User: The target is the MORN repeat-containing protein from Liquorilactobacillus sucicola.

Target sequence: MYDGRVVKNKFDGHGRLQLANHDRYVGHFAKGKFSGQGTFRSHEKWQYSGQFKEGAPDGSGVLTTADHHEYHGVFKKGVLLHAD

Starting nanobody, numbered sequentially along the chain: QVQLVESGGGSVQAGGSLRLSCVASGDTDSIYLMGWFRQAPGKEREGVAALRTDDDTTYYADSVKGRFTVSLDNAKNTVYLQMNSLKPEDTALYYCAAPNRLFVVALKAEFYKYWGQGTQVTVSA

Modelled complex:
Amino acid sequence: MYDGRVVKNKFDGHGRLQLANHDRYVGHFAKGKFSGQGTFRSHEKWQYSGQFKEGAPDGSGVLTTADHHEYHGVFKKGVLLHAD
Amino acid sequence: QVQLVESGGGSVQAGGSLRLSCVASGDTDSIYLMGWFRQAPGKEREGVAALRTDDDTTYYADSVKGRFTVSLDNAKNTVYLQMNSLKPEDTALYYCAAPNRLFVVALKAEFYKYWGQGTQVTVSA
């Protein structure tokens, strides 16, 4: 379910992760958490592409809904106030 | 499961103040964000304010900024909306809400899963 480097039993560097519910992440990991640039795709057809910190969207990114609406902006701990 | 119950609605004249409360119960440890929404007759539900429960970061719609304040009492699992300088256009059914996911836009209702029953706010001219 994980394809990528492991350092001290934690996902590290660029990798791919598929969860049991078919959610997927492709991008960077640090200390076992989503970090840096990545794309998270939900089994419910929404996705986030952009910066991650400590496992959550943090920094510039785009949240795309299942009906293809895009919300651009700066996320903090998974939350965007205003979309561009 | 999360249950949300709003209170504090009522009728006031323009320029008045009201304070809404939202009490959360159930699996409250999973709540990281609480939002206030409102819906006027014939309009879509719109985001008013939101607050992160872990660091008290707040978010406001432009239409209420400077007039409304959202705050949290963690000991009581209660989020407040202080509404000052009320206008007739603030008349609406006000809802408290919480999402069940991490990737959200704070003031967009489509990202929220748990909703209260609503409390009516009426502001007369």

All structures and binding changes here come from computational prediction, not measurement.

Evaluate how R52K with V104I affects this binder.

Reply: It probably underperforms the starting design. In CDR2, R52 lies against target K77 despite their like charges and hydrogen-bonds to its backbone. In CDR3, V104 touches target V79 and pairs its backbone with G78 and L80. Both substitutions are conservative, yet the model cannot place the variant reliably, so the cause is unclear.

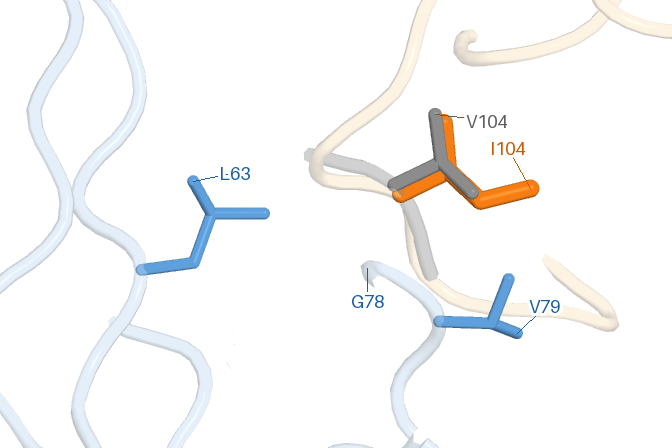
V104I near target L63, G78 and V79, with the old side chain gray, the new one orange and the target blue. These views use one predicted model apiece and draw its polar contacts as dashes; the text goes by what most predictions agree on, which may be fewer bonds.

User: What is your verdict on R52Q with E110F: a help, a hindrance, or neither?

Reply: Neither, by prediction. Neutral Q52 leaves target K77, hydrogen-bonding to the K76 backbone and touching V79. In CDR3, F110 trades a hydrogen bond to target Y71 for contact with T65. Gains and losses may cancel, and the starting design remains the current lead.

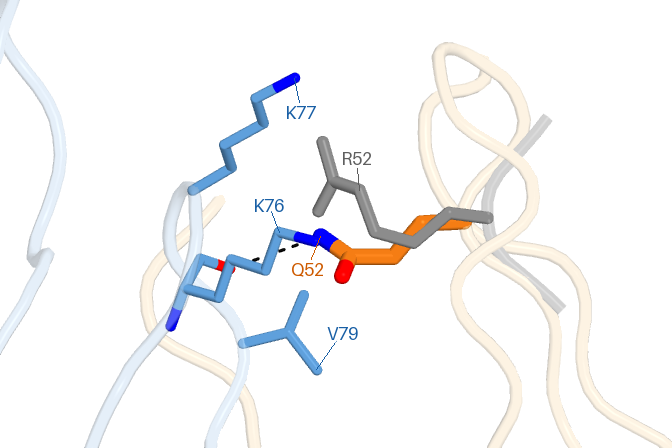
R52Q with target K76, K77 and V79.

User: Should D55Y with K108N be considered a gain-of-binding variant?

Reply: No, it is predicted to lose binding. D55 in CDR2 forms a salt bridge with target K77, and K108 in CDR3 rests against target Y71. No dependable pose emerges, but tyrosine cannot supply that salt bridge, and asparagine offers less chain to lay against a ring.

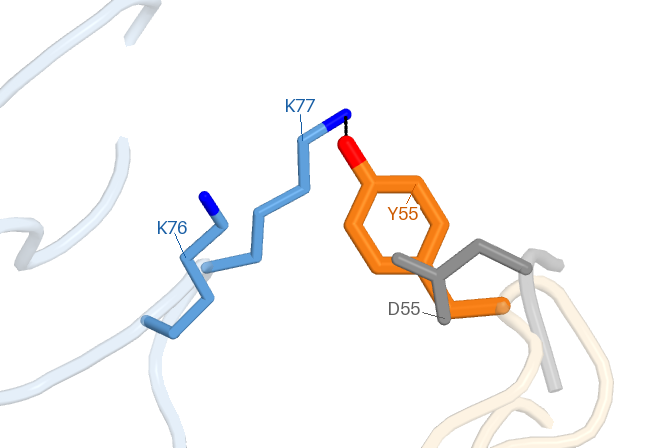
D55Y with target K76 and K77.

User: How does L102P with V104T compare with the current lead?

Reply: It probably matches it, so the lead stays. In CDR3, L102 only grazes target G78 and V79, whereas P102 contacts W46. T104 loses contact with target V79 but keeps both backbone hydrogen bonds, suggesting that a valine-sized side chain preserves the pairing.

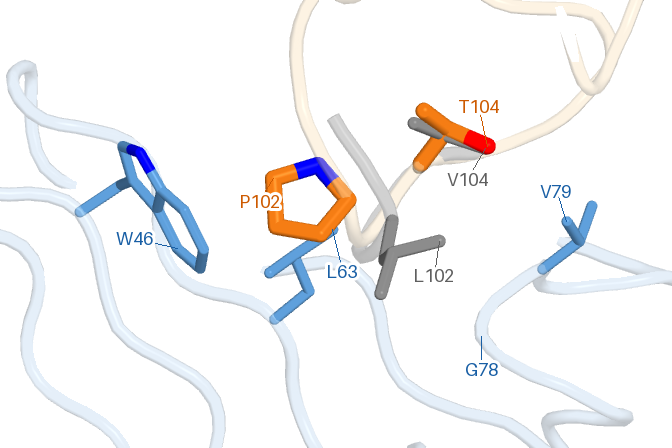
V104T and L102P with target W46, L63, G78 and V79.

User: Is Y59F with K108D a help or a hindrance?

Reply: A predicted hindrance. Y59 in CDR2 covers target V79 and L81, while K108 meets target Y71. Phenylalanine drops a hydroxyl, and aspartate shortens the side chain and reverses its charge. The binding mode becomes too uncertain to tell which matters.

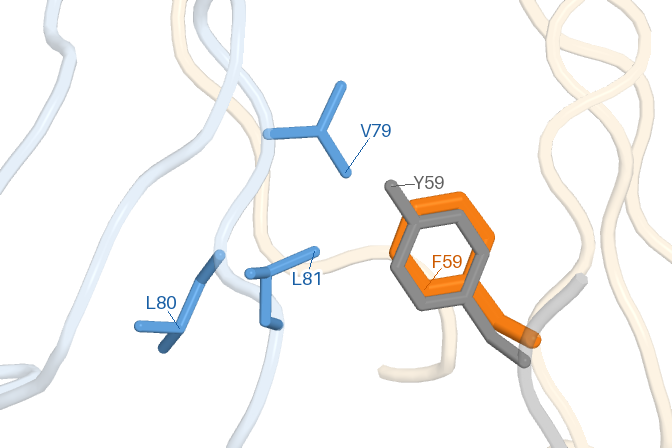
Y59F with target V79, L80 and L81.

User: Does P99V with K108E gain binding?

Reply: Yes, a large gain is predicted, making this the current lead. Position 99 in CDR3 has no lasting target contact either way, and E108 lies against target Y71 as lysine did. Elsewhere, binder F103 gains a backbone hydrogen bond to target G78 and binder E110 bonds to H69, although binder D54 loses its salt bridge with K77. Removing proline may let the loop settle better, but the two effects cannot be separated.

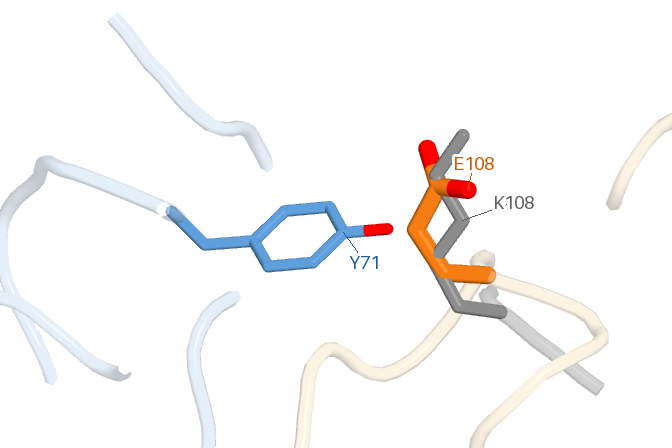
K108E beside target Y71.

User: Evaluate Y59V with E108L against the current lead.

Reply: It probably falls short. The smaller V59 keeps target L81 and reaches H82 but gives up V79. L108 still touches target Y71, while binder E110 loses its hydrogen bond to H69. Hydrophobic contact alone may be insufficient around Y71.

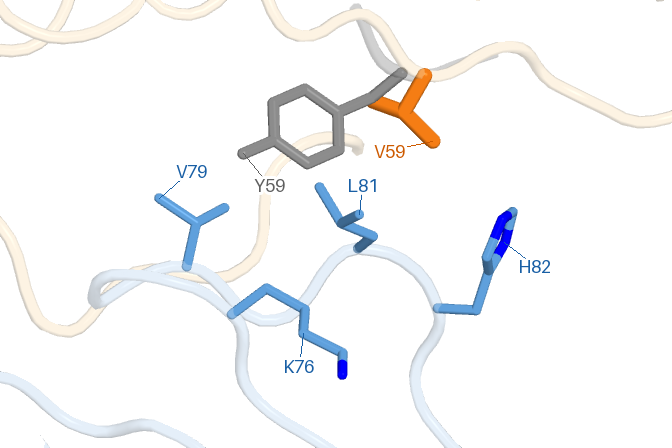
Y59V with target K76, V79, L81 and H82.

User: Your verdict on D56G with F111M?

Reply: A predicted help, and it becomes the current lead. Position 56 in CDR2 makes no consistent target contact before or after. In CDR3, M111 keeps phenylalanine's contacts with target L63 and Y71 but drops T65, and binder E108 gains a hydrogen bond to Y71. Flexible methionine may give its neighbors room, though glycine could also contribute.

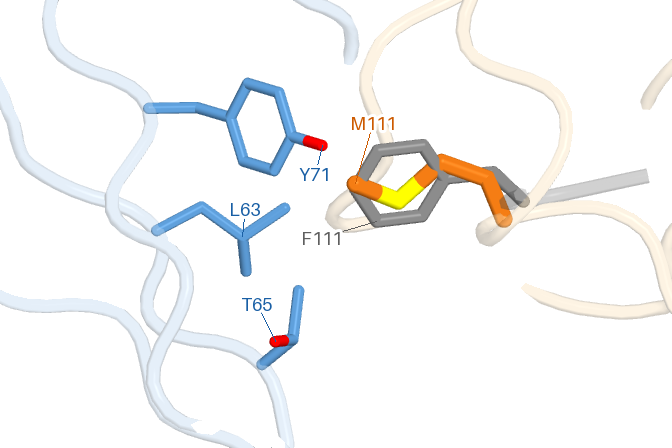
F111M with target L63, T65 and Y71.

User: Is L33H with E110I a gain-of-binding variant?

Reply: No, a heavy loss is expected, with no trustworthy pose. L33 in CDR1 touches target V79, a nonpolar partner less suited to histidine. E110 hydrogen-bonds to target H69 and Y71, which isoleucine's side chain cannot do.

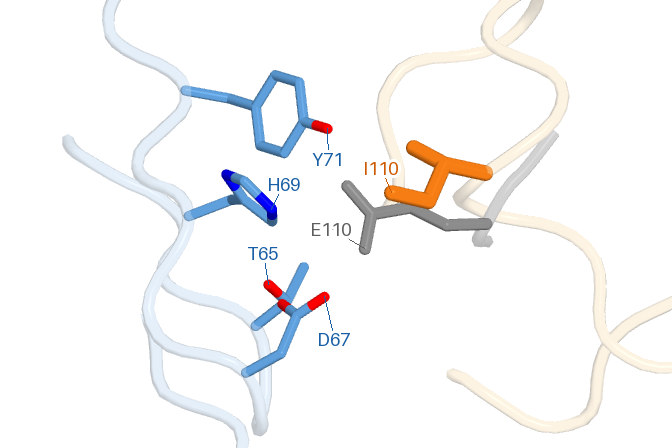
E110I with target T65, D67, H69 and Y71.

User: How does R101M with A106L fare?

Reply: It probably does far worse than the current lead. In CDR3, R101 lies against target W46, and A106 pairs its backbone with target L80. The model finds no convincing placement. Methionine may miss arginine's attraction to an aromatic ring, or leucine may crowd the paired backbones.

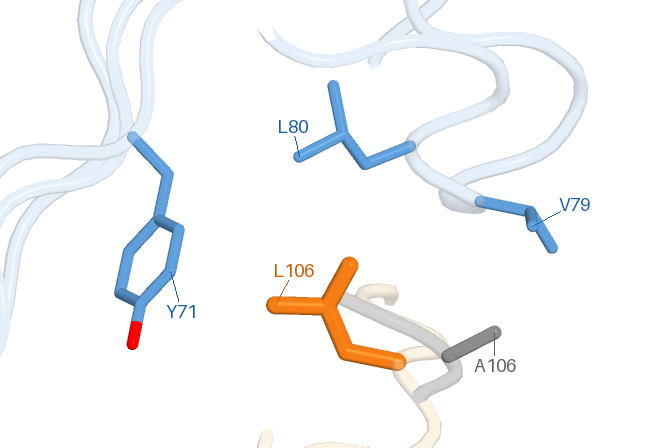
A106L with target Y71, V79 and L80.

User: Would R52L with L102M help, hinder, or do neither?

Reply: It helps in the prediction and becomes the current lead. L52 gives up arginine's hydrogen bond but still touches target K77, now without a competing positive charge. Binder D54 regains its salt bridge to that lysine, and Y32 in CDR1 bonds to its backbone. M102 settles against target A56, P57 and G78, where leucine made only glancing contacts. Either change could outweigh binder L33 drifting from target V79.

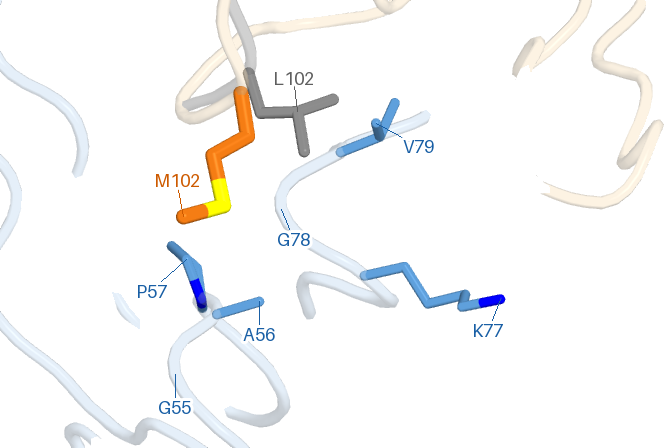
L102M with target G55, A56, P57, K77, G78 and V79.

User: Should L33S with R101G count as a gain?

Reply: No, predicted binding drops sharply, and the pose is unresolved. L33 now only brushes target V79, but could still support the binder's loops. Glycine removes the side chain covering target W46 and may loosen CDR3.

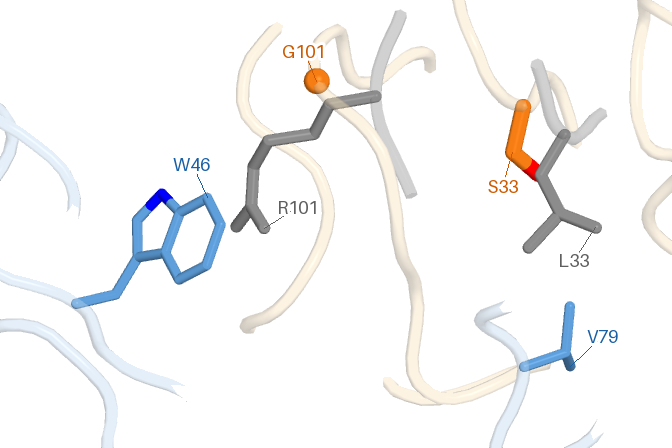
R101G and L33S with target W46 and V79.

User: Assess Y59M with F103W against the current lead.

Reply: It probably underperforms by a wide margin. M59 retains target L81 but loses V79. W103 occupies the same pocket as phenylalanine, formed by target F40, W46, Y48, F52 and P57. However, binder L52, R101 and L107 lose contact with target K77, W46 and L81 respectively, while binder Y32, L33 and L52 move onto V79. The larger ring may shift the binder, though losing Y59 could too.

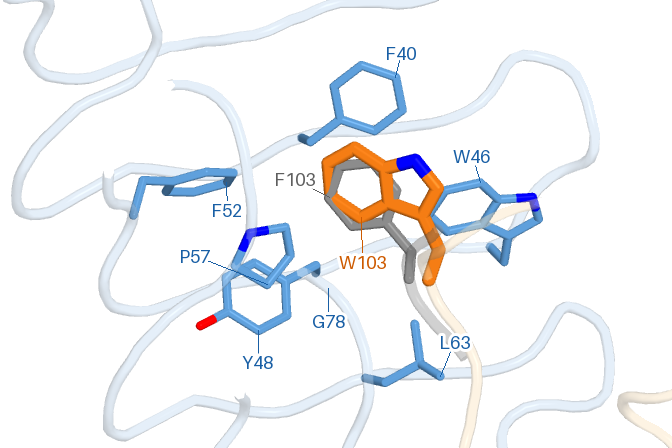
F103W with target F40, W46, Y48, F52, P57, L63 and G78.

User: What is your verdict on V104F with E108G?

Reply: A major hindrance, as modelled. F104 keeps the backbone pairing but loses target V79. G108 surrenders both packing and hydrogen bonding with target Y71, and binder E110 loses its H69 bond and its packing on Y71. That whole patch appears to loosen.

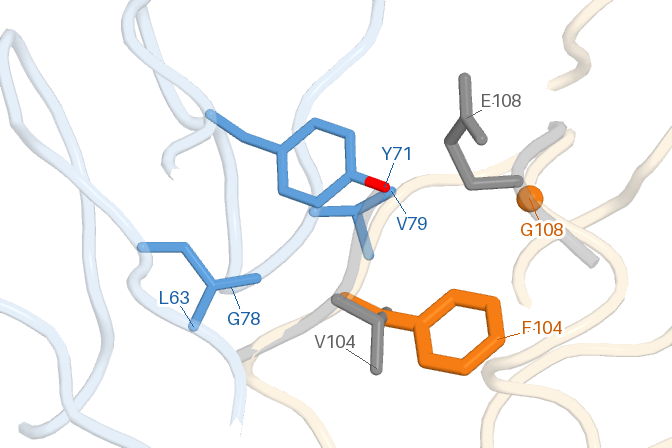
V104F and E108G with target L63, Y71, G78 and V79.

User: Does M102Y with E110I improve binding?

Reply: No, it is expected to lose a great deal. Y102 preserves methionine's contacts with target A56, P57 and G78. I110 loses the hydrogen bonds to target H69 and Y71, and binder E108 also loses its Y71 bond. The broken polar network is the likelier explanation.

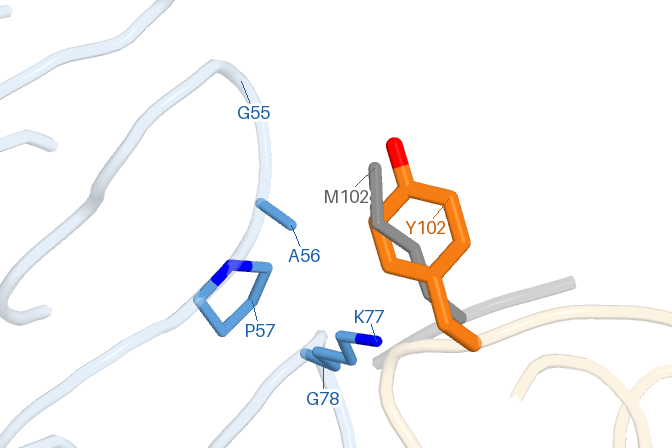
M102Y with target G55, A56, P57, K77 and G78.

User: Evaluate Y59N with V104F.

Reply: It probably trails the current lead badly. Y59 and V104 both contact target V79, and Y59 also covers L81. Without a reliable pose the cause is uncertain, but asparagine offers less nonpolar surface, and phenylalanine may be too bulky beside the backbone pairing.

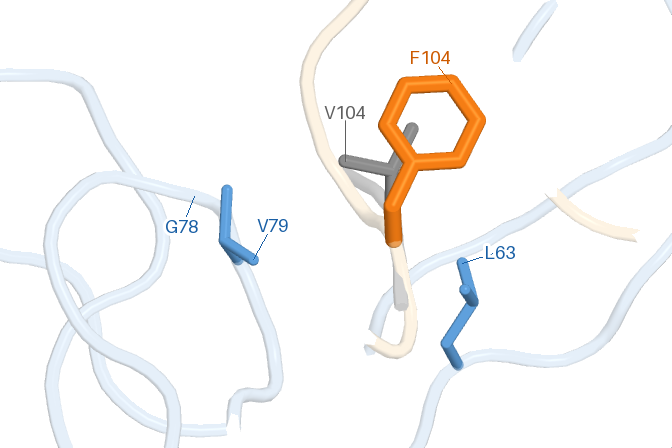
V104F with target L63, G78 and V79.

User: Which design is best overall, and what does this target want?

Reply: The best carries R52L, D56G, P99V, L102M, K108E and F111M. It has a confidently modelled interface and is predicted to bind far better than the start.

Its sequence: QVQLVESGGGSVQAGGSLRLSCVASGDTDSIYLMGWFRQAPGKEREGVAALLTDDGTTYYADSVKGRFTVSLDNAKNTVYLQMNSLKPEDTALYYCAAVNRMFVVALEAEMYKYWGQGTQVTVSA

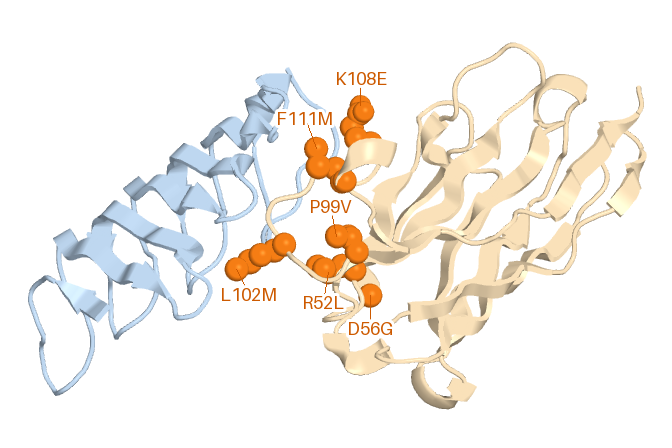
The whole final complex, with the target pale blue, the binder pale orange and side chains that differ from the start as orange spheres.

The predictions favor a CDR3 whose backbone at 103, 104 and 106 pairs with target G78 and L80, with compact side chains at 104 and 106. Binder F103 fills the aromatic pocket, R101 covers target W46, and M102 rests on the A56 and P57 loop. Target Y71 favors nonpolar contact from binder V105 and M111, plus hydrogen bonds from E108 and E110, the latter also reaching H69. Target K77 suits aspartates at binder 54 and 55 with an uncharged residue at 52, while binder Y59 covers target V79 and L81.

Every design changes two positions, so individual preferences remain inferences. With that caution, the predictions argue against enlarging 103, 104 or 106, replacing L33, Y59 or R101, or removing the glutamates once their hydrogen-bond network forms.